Scientist: A lone tryptophan sits on a strand of this site, among charged side chains. The target is a TonB C-terminal domain-containing protein from an Acidobacteriota bacterium: MSNKCAAWVGVTMIAVGLLANTPSEARAKRPRVNCREEIWPKDPKIHELVREDMRDGKPRSGLKPPAKTTHVLPEYPKEAVKQGLVGRLVVMGRIDSRTGQPTDLTVDGGPEMLAAAALKAARKWRYRPLEIDGVKYDLELHAEITFTLE

The starting design is a 92-residue minibinder: SRSERFINFTVRIIREVLRRTAGRRNVEEELRQEIIRQFRREGLEARVRIRRFRVDDPDELHLMLFVEVFENGRLVFVGPFFVRNQLPPRRQ

The two are predicted to dock like this:
Amino acid sequence: MSNKCAAWVGVTMIAVGLLANTPSEARAKRPRVNCREEIWPKDPKIHELVREDMRDGKPRSGLKPPAKTTHVLPEYPKEAVKQGLVGRLVVMGRIDSRTGQPTDLTVDGGPEMLAAAALKAARKWRYRPLEIDGVKYDLELHAEITFTLE
Amino acid sequence: SRSERFINFTVRIIREVLRRTAGRRNVEEELRQEIIRQFRREGLEARVRIRRFRVDDPDELHLMLFVEVFENGRLVFVGPFFVRNQLPPRRQ
């Protein structure tokens, strides 16, 4: 009896133990999504306008900052939760000054399932563009999206 | 371009600080100091001014950063950056 399953049980328990030691985020099973954005004008003329107005250290009074007017947080895919998939990824694109819509969207990083969820949400975002003295400017967008299980 | 490199560098710093300070509502000084420190390590002087915008959504932080970068006393980059940081929703 001592020559039997102790080694096999030990190997099984080790393998099960390794599976039980998956990242602690998976233990929580509480899906969370966070979004952080950085937006800036691409047109070099706007940088020169800001530089000129800021020569004396005072911001332009006619500058109206961009604002997000419609936000949709990415949905954490159920299969990703089941698999314990987490990740940090960056959605990149351009905000069209005429429509306020993000265009040319791409994603860097993260599992494909999470990237797809991020893009699906990002296509629904809407913005009021940067405006300076009545002129509206296209913007570059980076949206860092973090999918965690807690 | 050099301006594009300054932009990418600054955006990376902003992202790192906001990640490190997750959930805090008063991060302006940390943003300013880290941008200044990181540019100084590259032999450049950065001056940073930050303006917070009031928004109705209590779960959002909206900042405008005015970053000026000097090389040997000469202004070589100015860029506004608009930052939106979505905080976790509060339970009502």

Colleague: That tryptophan is the target's Trp40. Every structure and outcome here comes from comparing computed models, so none is a measurement.

Scientist: Does R84E+Q86I improve predicted binding over the start?

Colleague: No, it declines sharply. On the binder's third strand, Arg84 forms a salt bridge with the target's Glu37; glutamate puts like charges together instead. Ile86 loses glutamine's hydrogen bonds to target Asn34 and Cys35, and the pose shifts. Either swap could be responsible.

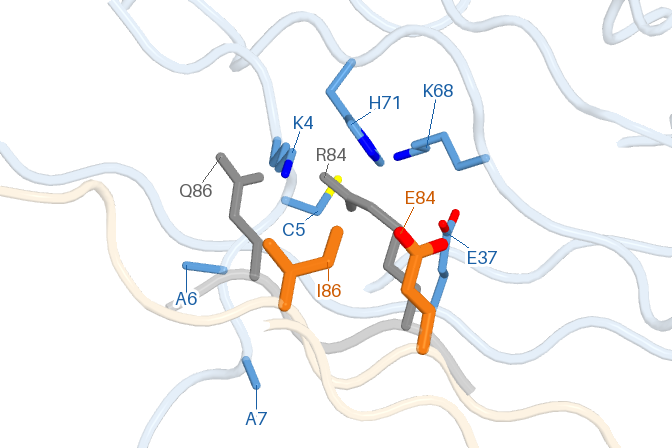
R84E+Q86I near target Cys5, Glu37, Lys68 and His71, with old side chains gray, new ones orange and target residues blue. Only one of the repeated predictions is pictured each time, with dashes for its possible hydrogen bonds; the text counts only contacts that most of the models share.

Scientist: Is F81Y+F82L worth pursuing?

Colleague: No, it is predicted to bind far worse. Binder Phe81 rests on target Trp40, while Phe82 fits among the target's nonpolar Ile39, Pro65, Pro66 and Leu130. The mutant has no reliable placement, so its contacts are unknown.

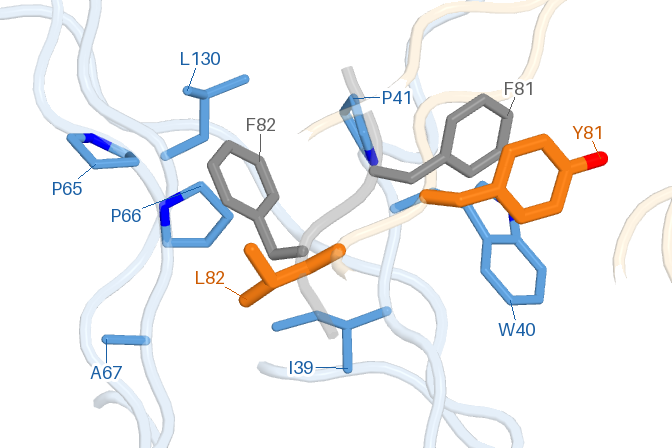
F81Y+F82L beside target Ile39, Trp40, Pro65, Pro66 and Leu130.

Scientist: With I14R+N85E, is binding tightened or loosened?

Colleague: Greatly loosened, in the model. On the first helix, Arg14 trades isoleucine's packing on target Glu38 for a salt bridge, but nears target Arg36. Glu85 pairs with Arg36, replacing asparagine's hydrogen bond. The pose shifts and binder Val11 leaves Trp40, so the new charge pairs may cost packing.

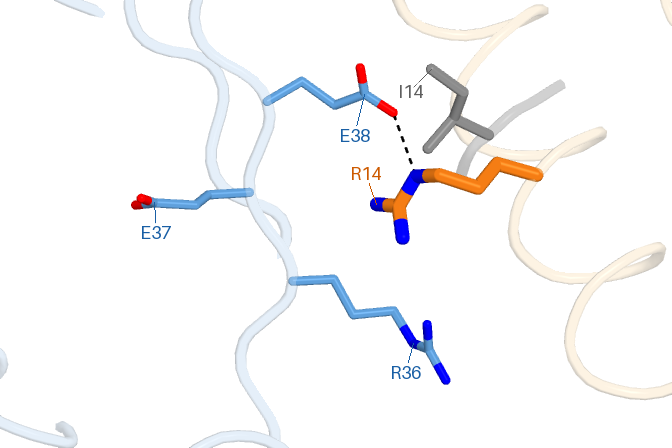
I14R with target Arg36, Glu37 and Glu38.

Scientist: Is R15K+F82Q a weaker or stronger partner?

Colleague: Much weaker, by prediction, with no dependable pose. Binder Arg15 bridges to target Glu38 and Glu144 and hydrogen-bonds to His142. Lysine may not reproduce that network, and polar glutamine seems ill suited to Phe82's greasy pocket.

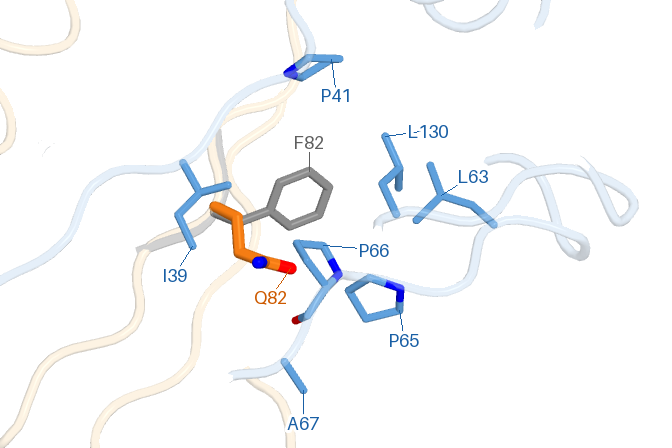
F82Q laid onto the earlier design's pose, near target Ile39, Pro65, Pro66 and Leu130.

Scientist: Would you estimate that F53L+N85Q strengthens, weakens or preserves binding?

Colleague: Weakens it, by this estimate. Leu53, in a binder loop, still touches target Pro65, and Gln85 keeps the hydrogen bond to target Arg36. Binder Arg84 slips off target His71, but the contacts offer no clear explanation.

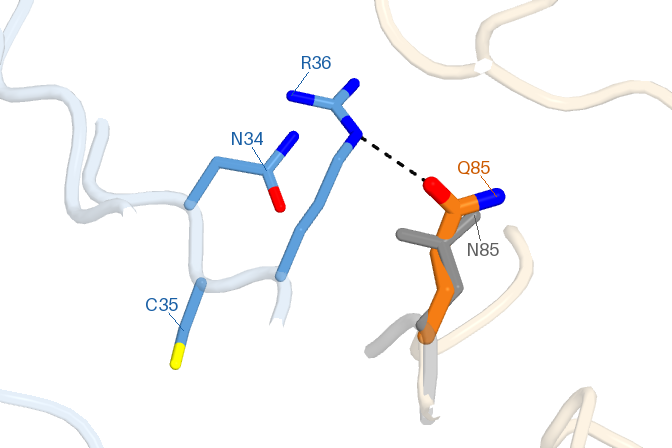
N85Q with target Asn34, Cys35 and Arg36.

Scientist: Evaluate I14F+F66Y: better, worse or equivalent?

Colleague: A far worse binder, as modelled. Phe14 still lies against target Glu38. On the second strand, Tyr66 keeps the target's Val50, leaves Met54 and hydrogen-bonds to its Arg51. Both side chains grow, so crowding is possible, though the contacts hardly account for such a drop.

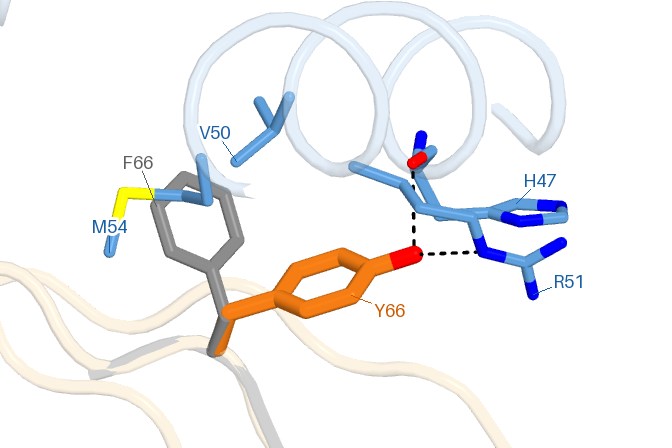
F66Y near target His47, Val50, Arg51 and Met54, with the old binder laid onto the new pose.

Scientist: Does F66S+F82M improve on the start?

Colleague: No, predicted binding declines. Small Ser66 reaches target Met54 but loses Val50. Met82 keeps the backbone hydrogen bond to target Ile39 and most of the pocket, missing Pro65. The pose shifts, and binder Arg19 loses its salt bridge to target Glu144. Thinner nonpolar packing is a plausible cause.

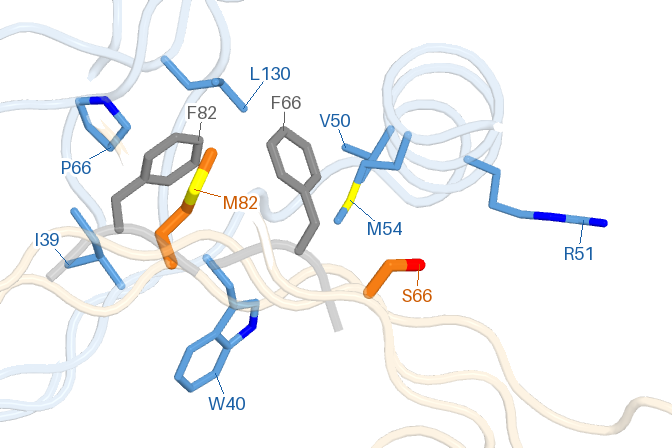
F66S+F82M with target Ile39, Val50, Met54, Pro66 and Leu130.

Scientist: Is R15V+F82S worth pursuing?

Colleague: No, its computed binding is far worse, and no convincing complex emerges. Valine cannot make Arg15's salt bridges, and serine is presumably too small and polar to replace Phe82.

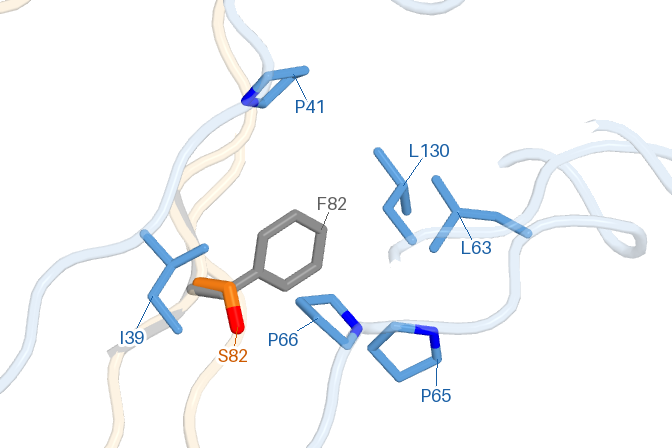
F82S laid onto the earlier design's pose, near target Ile39, Pro65, Pro66 and Leu130.

Scientist: Does F77H+F82A tighten or loosen binding?

Colleague: The prediction is much looser, again without a trustworthy pose. Binder Phe77, on the third strand, has no consistent target contact. That casts suspicion on alanine leaving Phe82's pocket empty, although His77 could disturb the binder's fold.

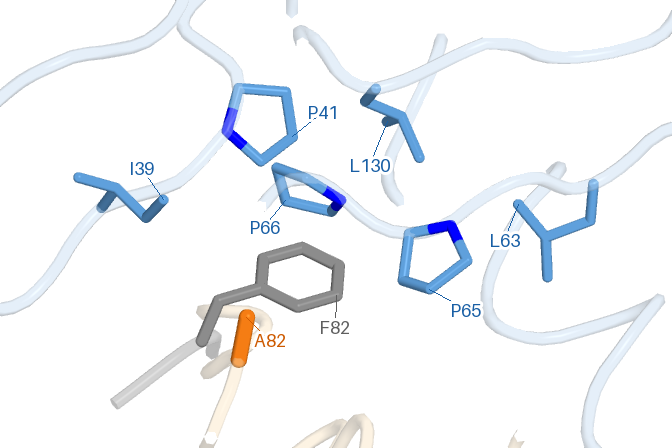
F82A with target Ile39, Pro65, Pro66 and Leu130.

Scientist: Is I7V+F66L a weaker or stronger partner?

Colleague: Stronger, the model suggests, and it becomes the best design so far. Val7, on the first helix, retains isoleucine's contact with target Trp40. Leu66 keeps the target's Met54 and moves from Val50 to its Arg51; a medium nonpolar side chain may fit this helix better. Binder Glu68 also pairs with target Arg51, but it does so in some weaker mutants too.

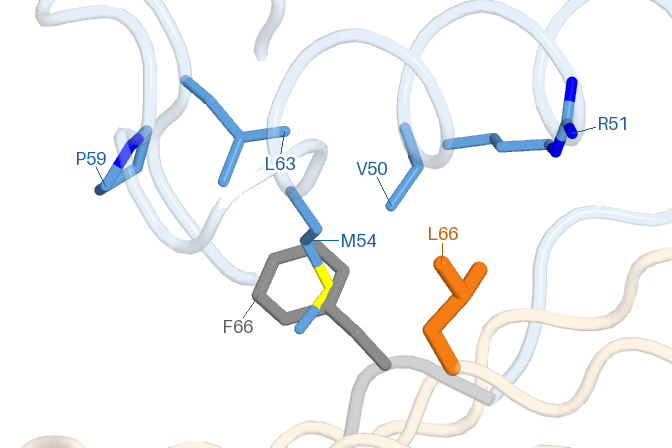
F66L with target Val50, Arg51, Met54, Pro59 and Leu63.

Scientist: On that new base, what is your estimate for F53R+F81I?

Colleague: It weakens binding, by this estimate. Arg53 stays on target Pro65 and hydrogen-bonds to Pro66's backbone, but approaches the target's positive Arg128. Ile81 touches target Glu38 instead of Trp40, and binder Phe82 loses Leu130. Repulsion and lost aromatic packing could both contribute.

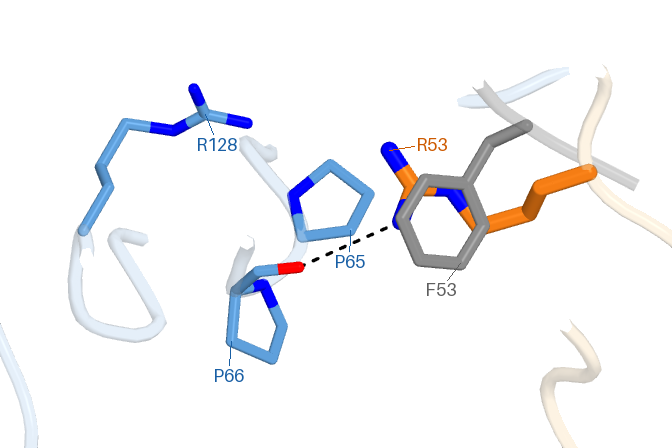
F53R with target Pro65, Pro66 and Arg128.

Scientist: Evaluate V11I+G79N against the best design so far.

Colleague: A better binder, by prediction, so both swaps carry forward. Ile11 covers target Glu38 and Trp40 as valine does, with an extra carbon. On the third strand, Asn79 hydrogen-bonds to the backbone of target Pro41, where glycine has no lasting contact. The binder's own Arg51 also engages target Asp53 and Met54. Neither swap can take sole credit.

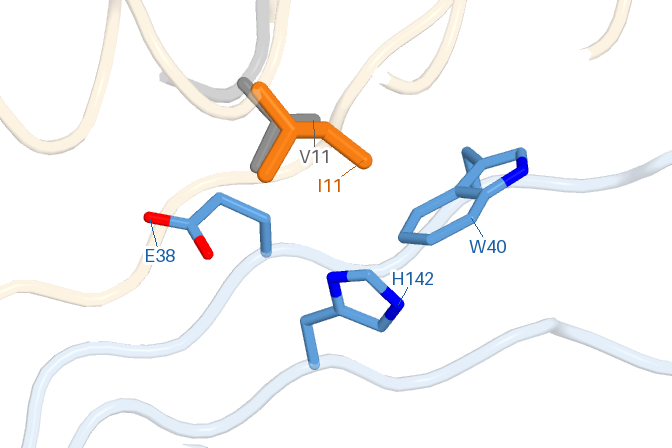
V11I with target Glu38, Trp40 and His142.

Scientist: Does E68D+P89K improve on that?

Colleague: No, modelled binding falls steeply. Asp68, on the second strand, keeps the salt bridge to target Arg51, and loop position 89 stays clear of the target. Elsewhere, binder Asn79 loses its bond to Pro41 and Arg84 its bridge to Glu37. Perhaps the shorter acid pulls the sheet out of place.

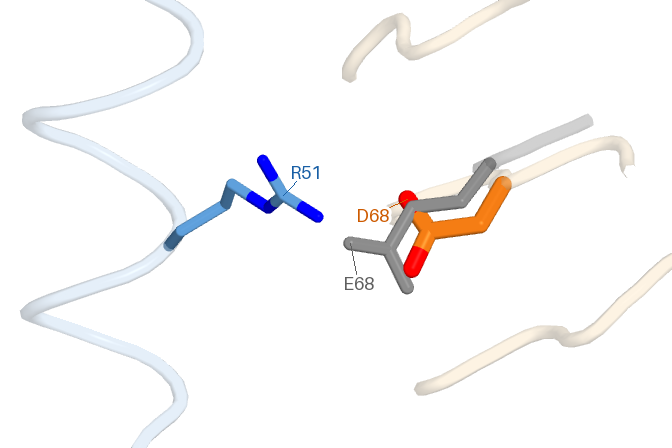
E68D with target Arg51.

Scientist: Is L66I+R84K worth pursuing?

Colleague: No, it is expected to bind worse. Ile66 keeps the target's Met54 but exchanges its Arg51 for Val50. Lys84 preserves the backbone bond to target Glu37, yet loses the salt bridge and the contact with His71. The binder's Arg51 also leaves target Asp53. Similar chemistry apparently doesn't guarantee the same reach or shape.

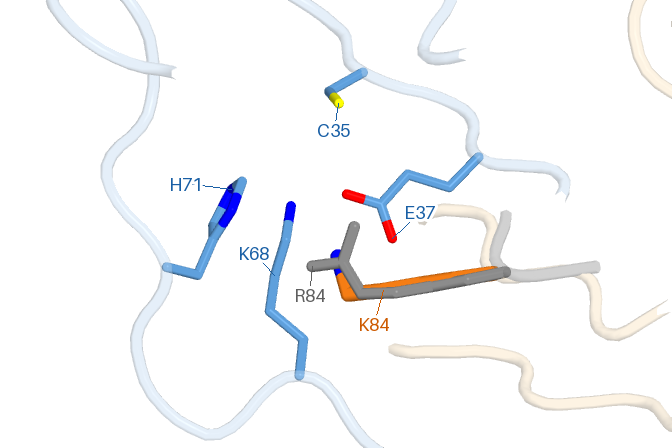
R84K with target Cys35, Glu37, Lys68 and His71.

Scientist: With R12K+P89I, is binding tightened or loosened?

Colleague: Seemingly neither, in the model, so the best design so far stands. Binder positions 12, in the first helix, and 89, in a loop, make no regular target contact before or after, which fits that result.

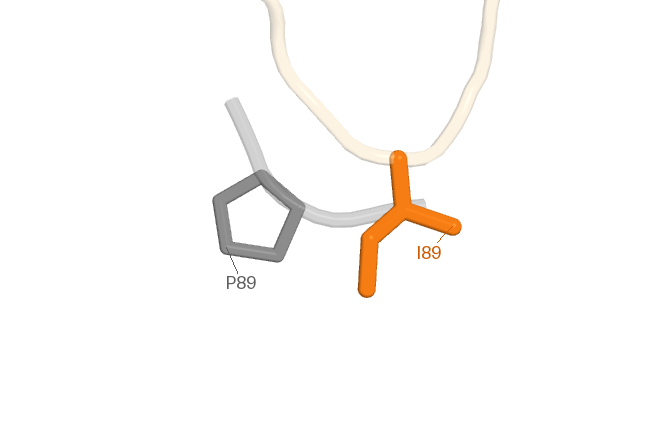
P89I with the old binder laid onto the new pose and no target residue close enough to draw.

Scientist: Is R15Y+L18E a weaker or stronger partner?

Colleague: Weaker, it appears from the prediction. In the best design so far, Arg15 lies against target Val90 and Glu144. Tyr15 spreads over Arg36, Glu37, Glu38 and Glu144 and hydrogen-bonds to His142. Glu18 replaces leucine's packing on target Arg36 with a salt bridge, but sits near Glu38. The pose shifts, and the helix may now be too negative for this acidic patch.

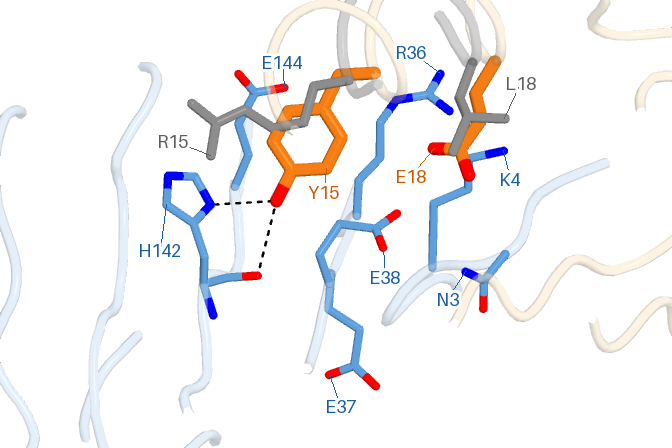
R15Y+L18E with target Arg36, Glu37, Glu38, His142 and Glu144.

Scientist: Does R52Q+L75E strengthen, weaken or preserve binding?

Colleague: Strengthens it, by this estimate, and both swaps are kept. Position 52, on the binder's first strand, has no persistent target contact either way. On the third strand, Leu75 only grazes target Arg51, whereas Glu75 forms a salt bridge with it. That is the likelier source of the gain, though it is not tested alone.

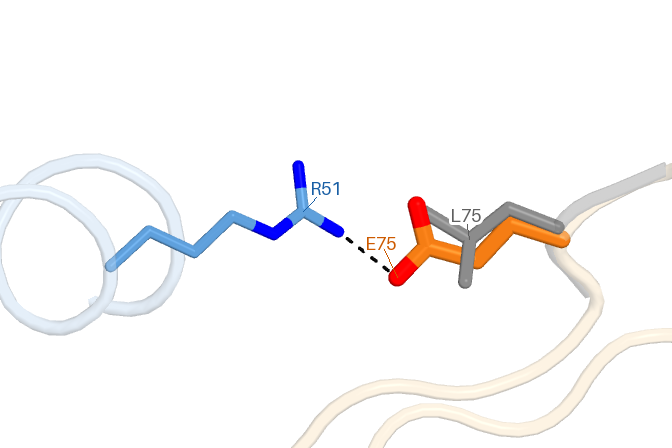
L75E with target Arg51.

Scientist: Which design is best overall?

Colleague: That one, carrying I7V+V11I+R52Q+F66L+L75E+G79N. It is predicted to bind far better than the start, with a confidently modelled interface: SRSERFVNFTIRIIREVLRRTAGRRNVEEELRQEIIRQFRREGLEARVRIRQFRVDDPDELHLMLLVEVFENGREVFVNPFFVRNQLPPRRQ

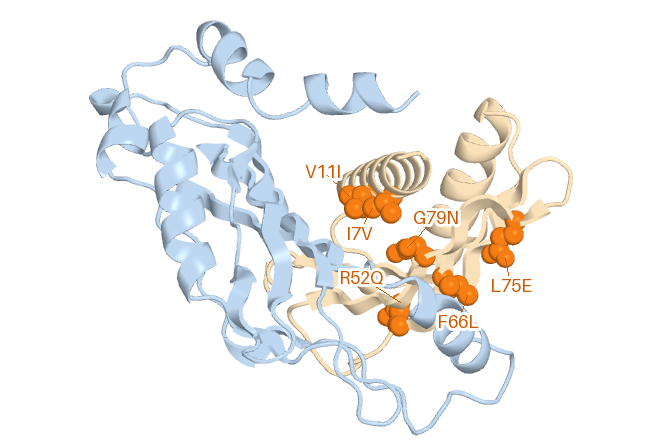
The whole final complex, target pale blue and binder pale orange, with side chains that differ from the start as orange spheres.

Scientist: So what does this target want from a binder?

Colleague: The predictions favor a strand that pairs backbone to backbone with target Glu37 and Ile39. Along it, they favor Phe81 against Trp40, Phe82 in the pocket of Ile39, Pro65, Pro66 and Leu130, and Arg84 at Glu37. The binder's helix does best with aliphatic residues at 7 and 11 over Trp40, and Arg15 by target Glu38 and Glu144. Facing the target's helix, they favor Leu66, with Glu68 and Glu75 flanking its Arg51. Nearby, Asn79 offers a hydrogen bond to the backbone of target Pro41.

They argue against small or polar replacements for Phe82, acids facing Glu37 or Glu38, and new salt bridges that also bring like charges together. Every swap comes with a partner, so these preferences for individual positions remain inferences.